Scientist: How does a nanobody grip a surface where exposed hydrophobic side chains lie among charges of both signs? That is the problem at this site on a bacterial STAS/SEC14 domain-containing protein.

The target sequence is: MSYQIQVSKDGTYIIGKITGELTRDTAQQLAKEYAEMIESTGIKRILNDVRGVRDQMSTIGAYDYAYKDVKSIGLPRDIRAAILADEGDRSHHFQETVAHNAGYLVKVFHSFDQAILWLFDSKAC

The starting nanobody is: EVQLVESGGGLVQAGESLRLSCAASGSTSNILRMGWYRQPPGKQREGVAAITRGGRTYYAESVKGRFAISKANAKNTVYLQMNSLRPEDTAVYYCKVGLPRTSYWGQGTQVTVSS

Here is the predicted structure of the unmutated complex.
Amino acid sequence: MSYQIQVSKDGTYIIGKITGELTRDTAQQLAKEYAEMIESTGIKRILNDVRGVRDQMSTIGAYDYAYKDVKSIGLPRDIRAAILADEGDRSHHFQETVAHNAGYLVKVFHSFDQAILWLFDSKAC
Amino acid sequence: EVQLVESGGGLVQAGESLRLSCAASGSTSNILRMGWYRQPPGKQREGVAAITRGGRTYYAESVKGRFAISKANAKNTVYLQMNSLRPEDTAVYYCKVGLPRTSYWGQGTQVTVSS
């Protein structure tokens, strides 16, 4: 298993911890599990913990994921997603840009605390 | 419904301290998180600090070591101790409480730090 998804201890956000390669296939699988968990719990705040993992998607793969795969899975458009990456890891910023252009609220952070604070600066709740 | 009352803002000189308070009333039993956000002049609102029901704290990098968040459980009150204030800390400070499916905001209190 290259990732684990769970509801946070306080029940207010979903956390996905990625430990394997971040490829189009694993991202697609992760998005399906997020969609199921969002539907069952109603939680729309997501923390993607990708520390120790570089984004391995090609430019075409990242585009297809953001514009095709996520839409076909039915991931809600009103989610708020933080990407928590290692300091100096710039490999996730292309996916941030493409996801944002595809209509998703996504932002990269290098501090756990700042990611959490940003997740809860939400108008949706 | 939850109602929030903020207090403790004001005008201070750089290097001085202020303590903000936010008291929650109403249907407070399901509050999971309390925290502080600020909106500097001409800028977007940003997170400052938060504390969970279990006492875990979160801080923006710009305030770590200078600000301390705490709570009084019996009073449903959250405090922000702001030490070593800088002019860039000037903002309207908002209290926020988070519940499982919604959140509530205070009306804000002005903090102005002169150089």
């Amino acid at each position: 298993m290259s990732y684990q998804i769970q509801v946070s201890k306080d029940g207010t956000y979903i956390i996905g911890k990625i430990t394997g390669e971040l490829t189009r296939d694993t991202a697609q699988q992760l998005a399906k599990e997020y969609a199921e968990m969002i539907e069952s719990t109603g939680i729309k705040r997501i923390l993607n913990d990708v520390r120790g993992v570089r984004d391995q998607m090609s430019t075409i793969g990242a585009y297809d994921y953001a514009y095709k795969d996520v839409k076909s899975i039915g991931l809600p458009r009103d989610i708020r997603a933080a990407i928590l990456a290692d300091e100096g890891d710039r490999s996730h910023h292309f996916q941030e840009t493409v996801a944002h252009n595809a209509g998703y609220l996504v932002k990269v952070f290098h501090s756990f605390d700042q990611a959490i604070l940003w997740l809860f600066d939400s108008k949706a709740c | 419904e939850v109602q929030l009352v903020e207090s403790g803002g004001g005008l201070v000189q750089a290097g001085e301290s202020l303590r903000l308070s936010c008291a929650a009333s109403g249907s407070t039993s399901n509050i999971l998180r309390m925290g502080w956000y600020r909106q500097p002049p001409g800028k977007q609102r940003e997170g400052v600090a938060a504390i969970t029901r279990g006492g875990r704290t979160y801080y923006a990098e710009s305030v770590k070591g200078r600000f301390a968040i705490s709570k009084a459980n019996a009073k449903n009150t959250v405090y922000l101790q702001m030490n070593s204030l800088r002019p860039e800390d000037t903002a309207v400070y908002y209290c926020k409480v988070g519940l499982p499916r919604t959140s509530y905001w205070g009306q804000g209190t002005q903090v102005t730090v002169s150089s």

Colleague: All structures and binding effects here come from prediction rather than measurement. Numbering is sequential along each chain, not by an antibody scheme. Each mutant is compared with the reference, the best design so far.

Scientist: What happens with R33->I in CDR1 and Y59->L in CDR2?

Colleague: The pair is predicted to be tolerated, leaving the reference unchanged. Isoleucine gives up arginine's salt bridge to target D10 and hydrogen bond to T12, but still rests against F120. Binder position 59 bonds to target D113 through its backbone, which leucine does equally well.

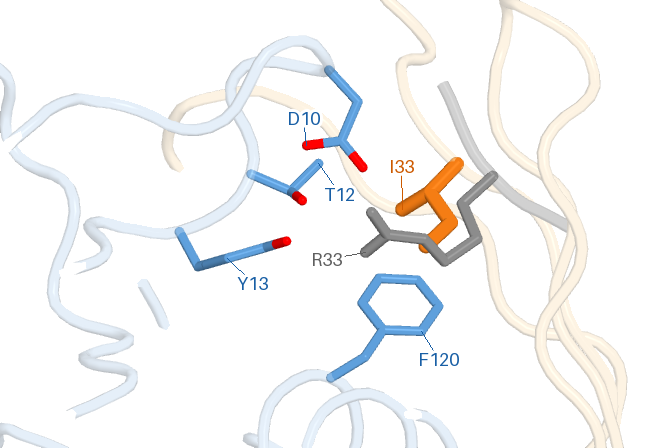
R33->I near target D10, T12 and F120, with the old side chain gray, the new one orange and target residues blue. Throughout, dashed lines are the polar contacts of just the one model drawn; some don't hold up in repeat predictions, and the text doesn't count them.

Scientist: And R33->I with Y58->L in CDR2?

Colleague: That ranks lower. Y58 lies across target helix residues F112, D113, I116 and L117. Leucine misses L117, and binder E61 loses target S111. Since R33->I is tolerated in the previous pairing, losing the broad aromatic ring is the likelier cause.

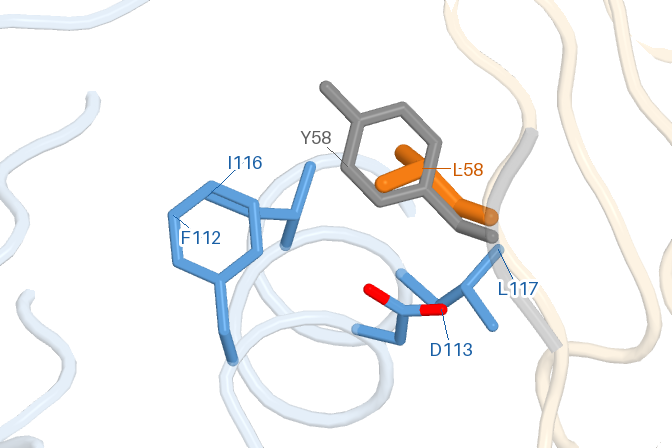
Y58->L beside target F112, D113, I116 and L117.

Scientist: What about R101->Y and S103->K in CDR3?

Colleague: They are predicted to be very damaging, and the mutant has no reliable placement. In the reference, R101 only grazes target T41, G42 and C125, and S103 grazes S122. Such light contacts don't explain so large a drop.

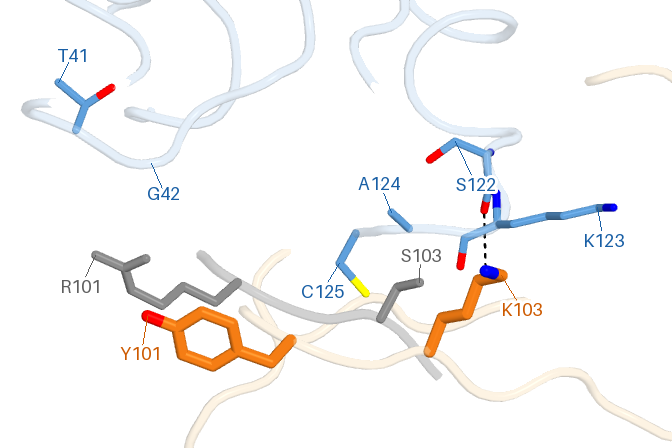
R101->Y and S103->K near target T41, G42, S122 and C125.

Scientist: How do L32->G and R33->N fare in CDR1?

Colleague: They rank far lower, with no dependable binding geometry. L32 normally touches target T12, while R33 reaches D10, T12 and F120. Shortening both may remove too much nonpolar surface, and glycine may loosen the loop.

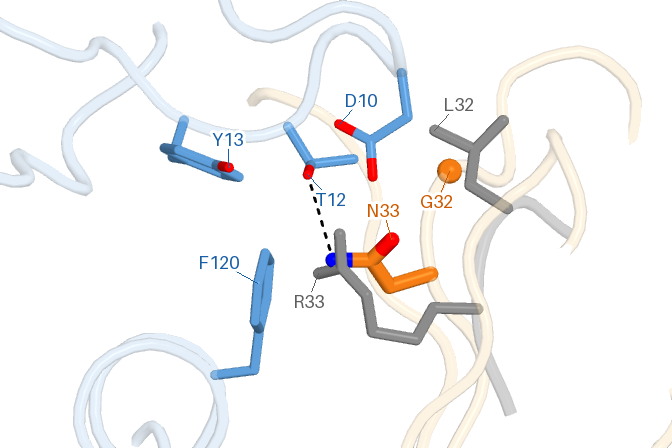
L32->G and R33->N near target D10, T12 and F120.

Scientist: Suppose R33->S comes with T102->L in CDR3?

Colleague: This mutant also ranks far lower, and its placement is uncertain. Serine may be too small to cover target F120 as arginine and isoleucine do. Binder T102 only brushes target C125, but its replacement could still contribute.

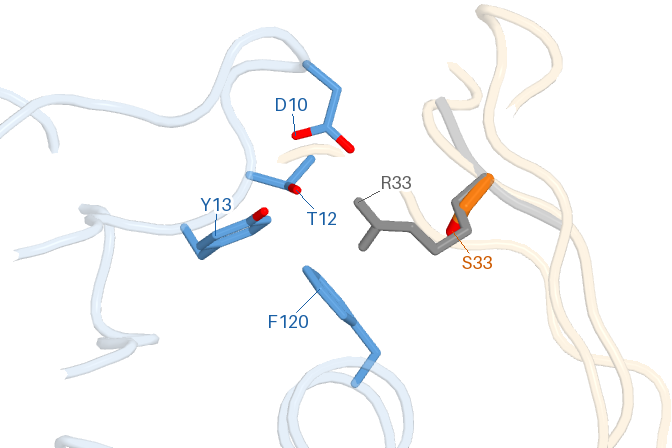
R33->S laid onto the reference pose, near target D10, T12 and F120.

Scientist: What of R33->I with K96->M in CDR3?

Colleague: That is predicted to be advantageous, and both mutations enter the reference. K96 donates a hydrogen bond to the backbone of target F120, but sits close to the positive target R45. Methionine trades that bond for nonpolar contact with F120, which I33 also touches. Binder Y37 gains contact with target L117, R101 meets target G42, and the L99 backbone bonds to target R45, although E61 loses target S111. Relief of charge repulsion is a plausible reason, though K96->M is not seen alone.

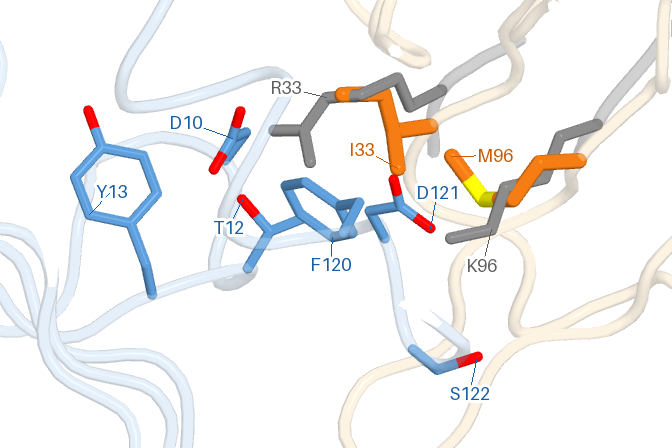
R33->I and K96->M near target D10, T12, F120 and D121.

Scientist: From there, what do G54->V and Y59->L do in CDR2?

Colleague: The ranking hardly moves, so neither is kept. Position 54 has no lasting contact as glycine or valine, and L59 retains the backbone bond to target D113.

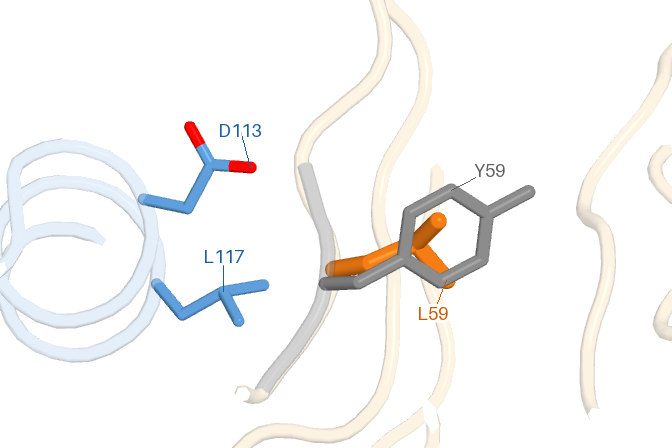
Y59->L beside target D113 and L117.

Scientist: And Y59->L with G98->E in CDR3?

Colleague: They are predicted to be tolerated, without displacing the reference. Where glycine has no stable partner, E98 forms a salt bridge with target R45 and touches F120. Contacts with target T12 and S111 return, and L59 keeps its bond. However, binder Y37 and M96 lose target F120, and L99 loses its bond to target R45, so gains and losses may cancel.

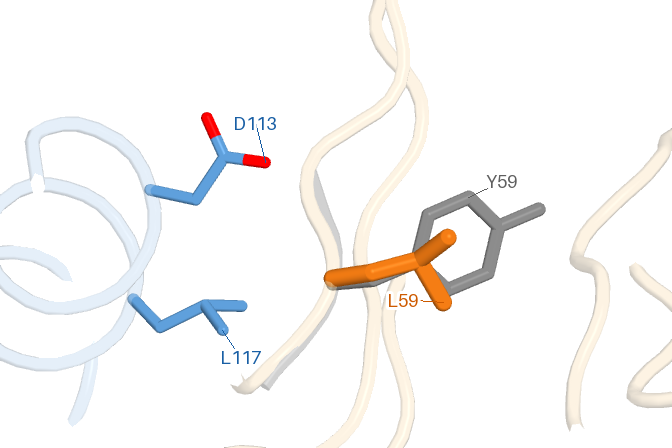
Y59->L with target D113 and L117.

Scientist: What about L32->S in CDR1 and P100->E in CDR3?

Colleague: This ranks level with the reference, which stays. Serine exchanges leucine's contact with target T12 for a hydrogen bond to the D10 backbone. P100 only skims the target, whereas E100 rests on target I43 and bonds through its backbone to target R45. These new contacts bring no net predicted benefit.

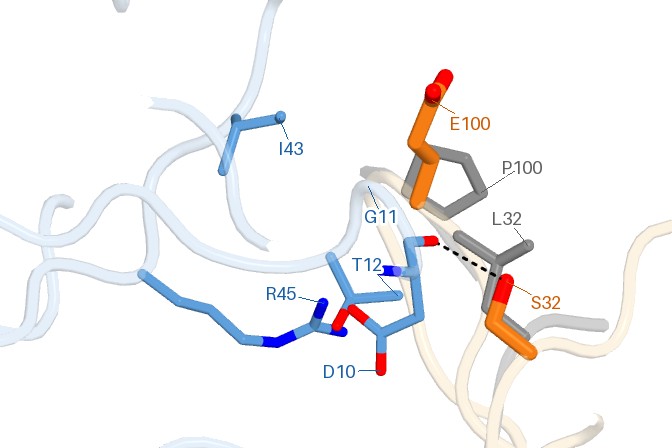
L32->S and P100->E near target D10, T12, I43 and R45.

Scientist: How does Y58->R with G98->R do?

Colleague: It is predicted to be severely damaging, and no trustworthy pose emerges. The mutant removes the ring that covers the target helix and may put a positive charge near target R45. Either could be responsible.

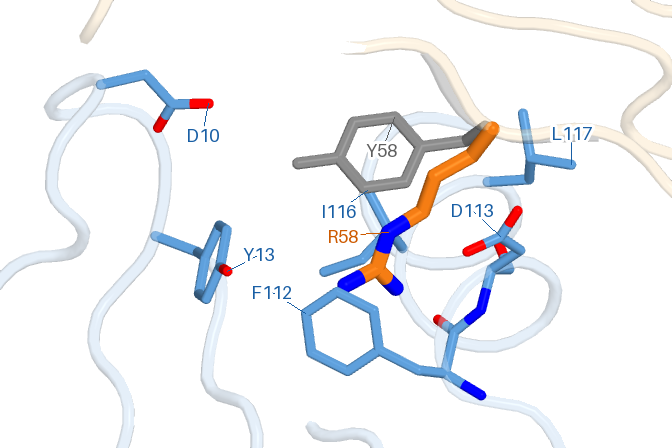
Y58->R laid onto the reference pose, beside target F112, D113, I116 and L117.

Scientist: And Y58->S with S103->G?

Colleague: That ranks far lower. S58 touches and hydrogen-bonds to target D113, but no longer reaches F112, I116 or L117. Glycine loses the bond from binder S103 to target S122. The new polar bond seems a poor exchange for these losses.

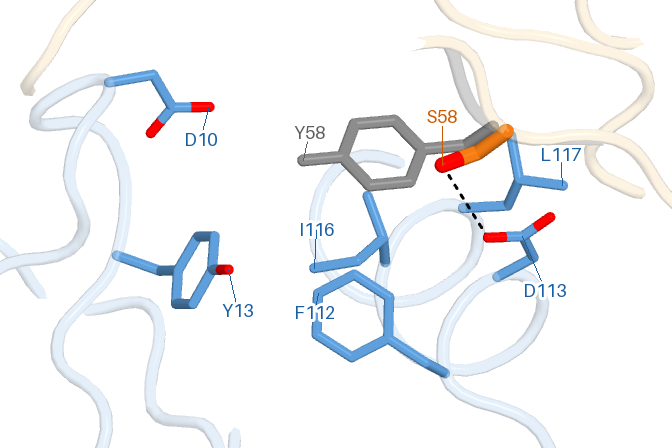
Y58->S beside target F112, D113, I116 and L117.

Scientist: What follows from I33->L and R101->T?

Colleague: Together they are predicted to be tolerated, but are not carried forward. Leucine keeps the contact with target F120, and threonine the one with G42. Neither contact seems to demand an exact side chain shape.

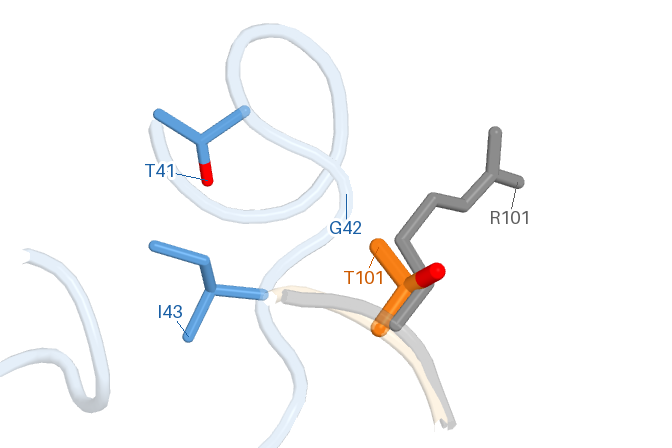
R101->T near target T41, G42 and I43.

Scientist: What about Y59->K and L99->K?

Colleague: The rank is about the same, and the reference stands. These positions bond to target D113 and R45, respectively, through their backbones, which probably explains why lysine fits. Binder S103 switches its hydrogen bond from target S122 to the F120 backbone.

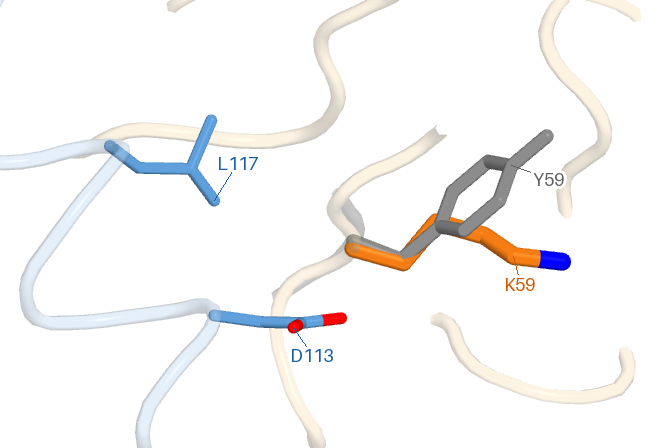
Y59->K beside target D113 and L117.

Scientist: And L32->W with Y58->R?

Colleague: This mutant ranks far lower. Tryptophan touches target D10 as well as T12. R58 keeps target F112 and gains a salt bridge to D113, but abandons I116 and L117, while binder S103 loses target S122. Charge pairing apparently cannot replace coverage of the helix's hydrophobic face, though W32 may share the blame.

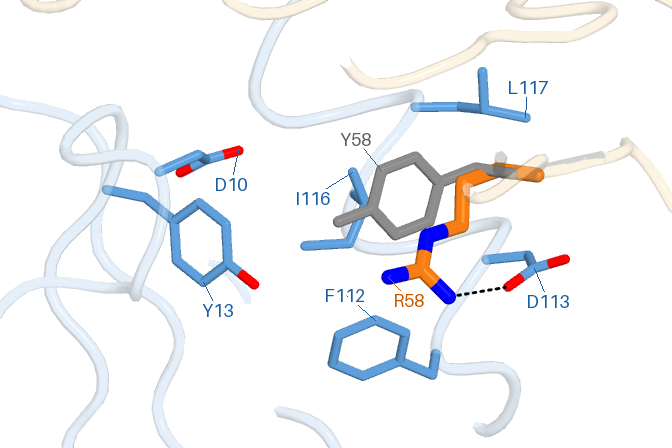
Y58->R beside target F112, D113, I116 and L117.

Scientist: How do P100->Q and S103->E fare?

Colleague: They rank higher, and both join the reference. Unlike proline, Q100 settles against target I43 and makes a backbone bond to target R45. E103 preserves serine's bond to target S122, while adding contact with F120 and a salt bridge to target R45. The binder's E61 backbone gains a bond to target Q114, and Y37 stops resting on F120. The earlier E100 mutant makes the same contacts as Q100 without benefit, which points toward E103, but neither mutation is isolated.

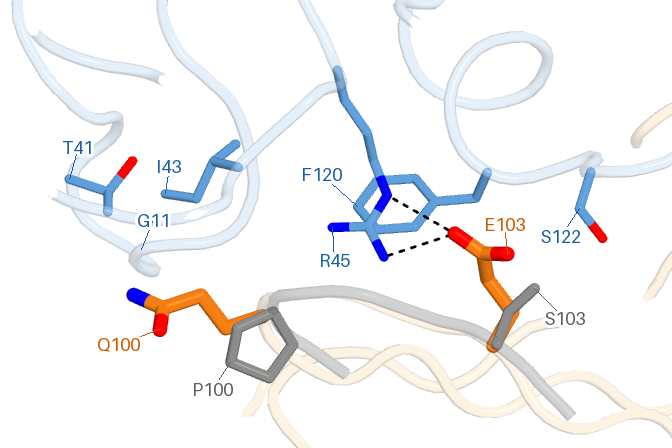
P100->Q and S103->E near target I43, R45, F120 and S122.

Scientist: What happens with Y58->N and M96->D?

Colleague: The pair is predicted to be very damaging, and the nanobody adopts a different pose. N58 now meets target F94, V98 and N101, while D96 hydrogen-bonds to target T59. Small polar residues probably cannot hold the original helix patch and F120 as tyrosine and methionine do.

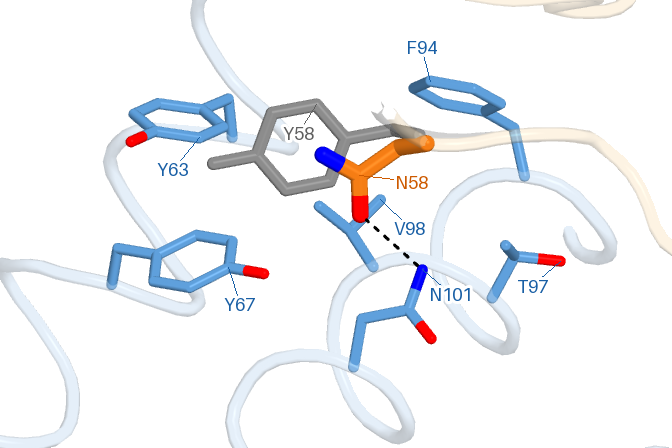
Y58->N with the old binder laid onto the mutant's pose, near target F94, V98 and N101.

Scientist: And Q100->L with T102->Q?

Colleague: They leave the ranking essentially unchanged and are not adopted. Leucine keeps glutamine's contact with target I43 and its backbone bond to target R45. Q102 loses threonine's backbone bond to that arginine, and binder R101 loses its bond to the target T41 backbone, so those bonds appear dispensable.

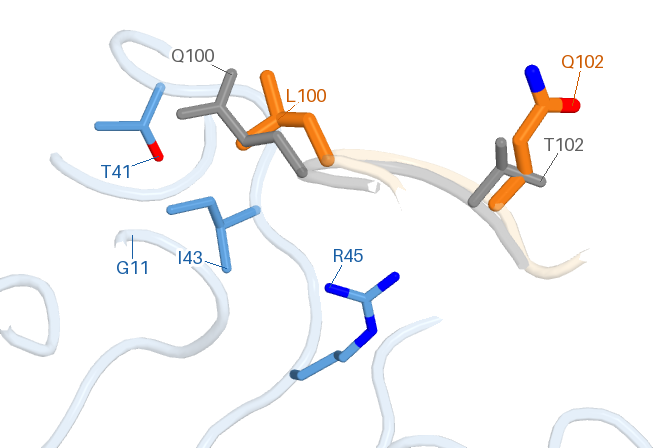
Q100->L and T102->Q near target T41, I43 and R45.

Scientist: What about Y59->H and Q100->I?

Colleague: These are predicted to be tolerated, with no change of reference. Their backbone bonds to target D113 and R45 persist, which may be why. The contact with target I43 and the bond to T41 disappear, while binder E61 regains its bond to target S111.

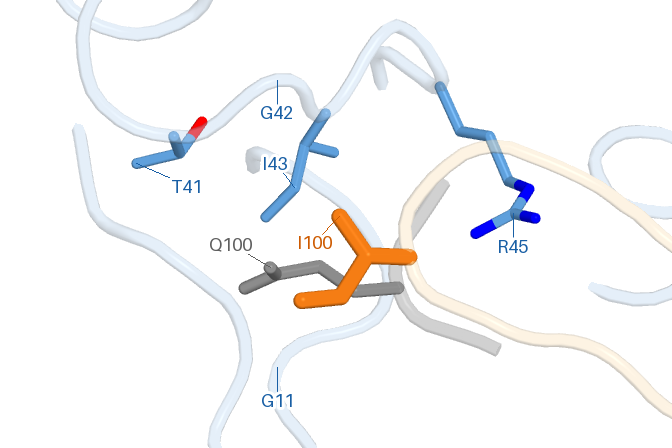
Q100->I near target T41, G42, I43 and R45.

Scientist: And R56->F with Y58->W in CDR2?

Colleague: That ranks lower. Phenylalanine loses arginine's contact with target F112. Tryptophan covers target F112, D113 and I116 but misses L117. Binder E103 also leaves target F120, while gaining a bond to the S122 backbone. A larger ring may fit less well, though either mutation could matter.

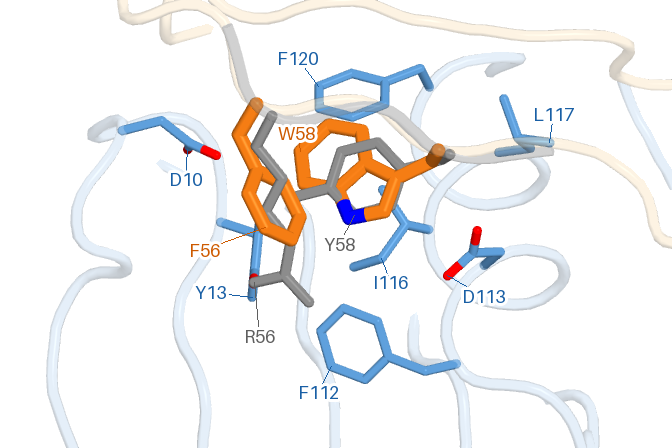
R56->F and Y58->W near target F112, D113, I116 and L117.

Scientist: Which design comes out best overall?

Colleague: The one carrying R33->I, K96->M, P100->Q and S103->E. It ranks far higher than the start, and its interface is predicted with confidence.

Its sequence is: EVQLVESGGGLVQAGESLRLSCAASGSTSNILIMGWYRQPPGKQREGVAAITRGGRTYYAESVKGRFAISKANAKNTVYLQMNSLRPEDTAVYYCMVGLQRTEYWGQGTQVTVSS

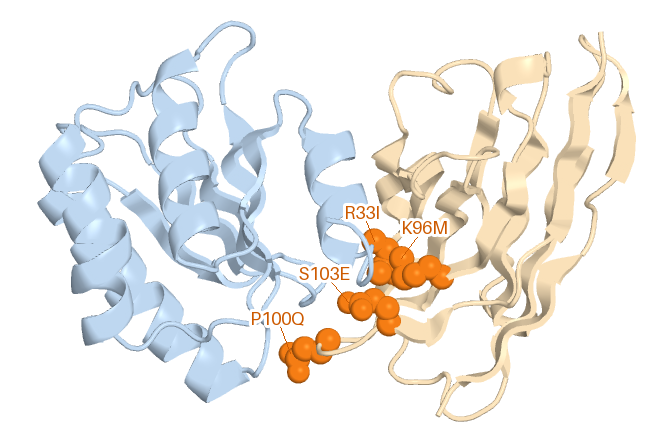
The final complex, with the target pale blue, the binder pale orange and side chains that differ from the start as orange spheres.

Scientist: So what does this target want from a binder?

Colleague: The predictions favor tyrosine at binder position 58, spanning target F112, D113, I116 and L117. Every mutant replacing it ranks lower, although each carries another mutation. They also favor nonpolar cover for target F120, from methionine at 96 and isoleucine or leucine at 33, and glutamate at 103 to pair with target R45. Around these, binder K64 and the binder's own R45 retain salt bridges to target D113 and D121, respectively, and framework Y37 holds target L117.

Binder positions 59, 99 and 100 bond through their backbones and accept varied side chains. The paired mutations suggest avoiding small polar residues at 33, positive charges at 96, 98 or 103 near target R45, and any new polar bond that comes at the cost of uncovering the hydrophobic helix face.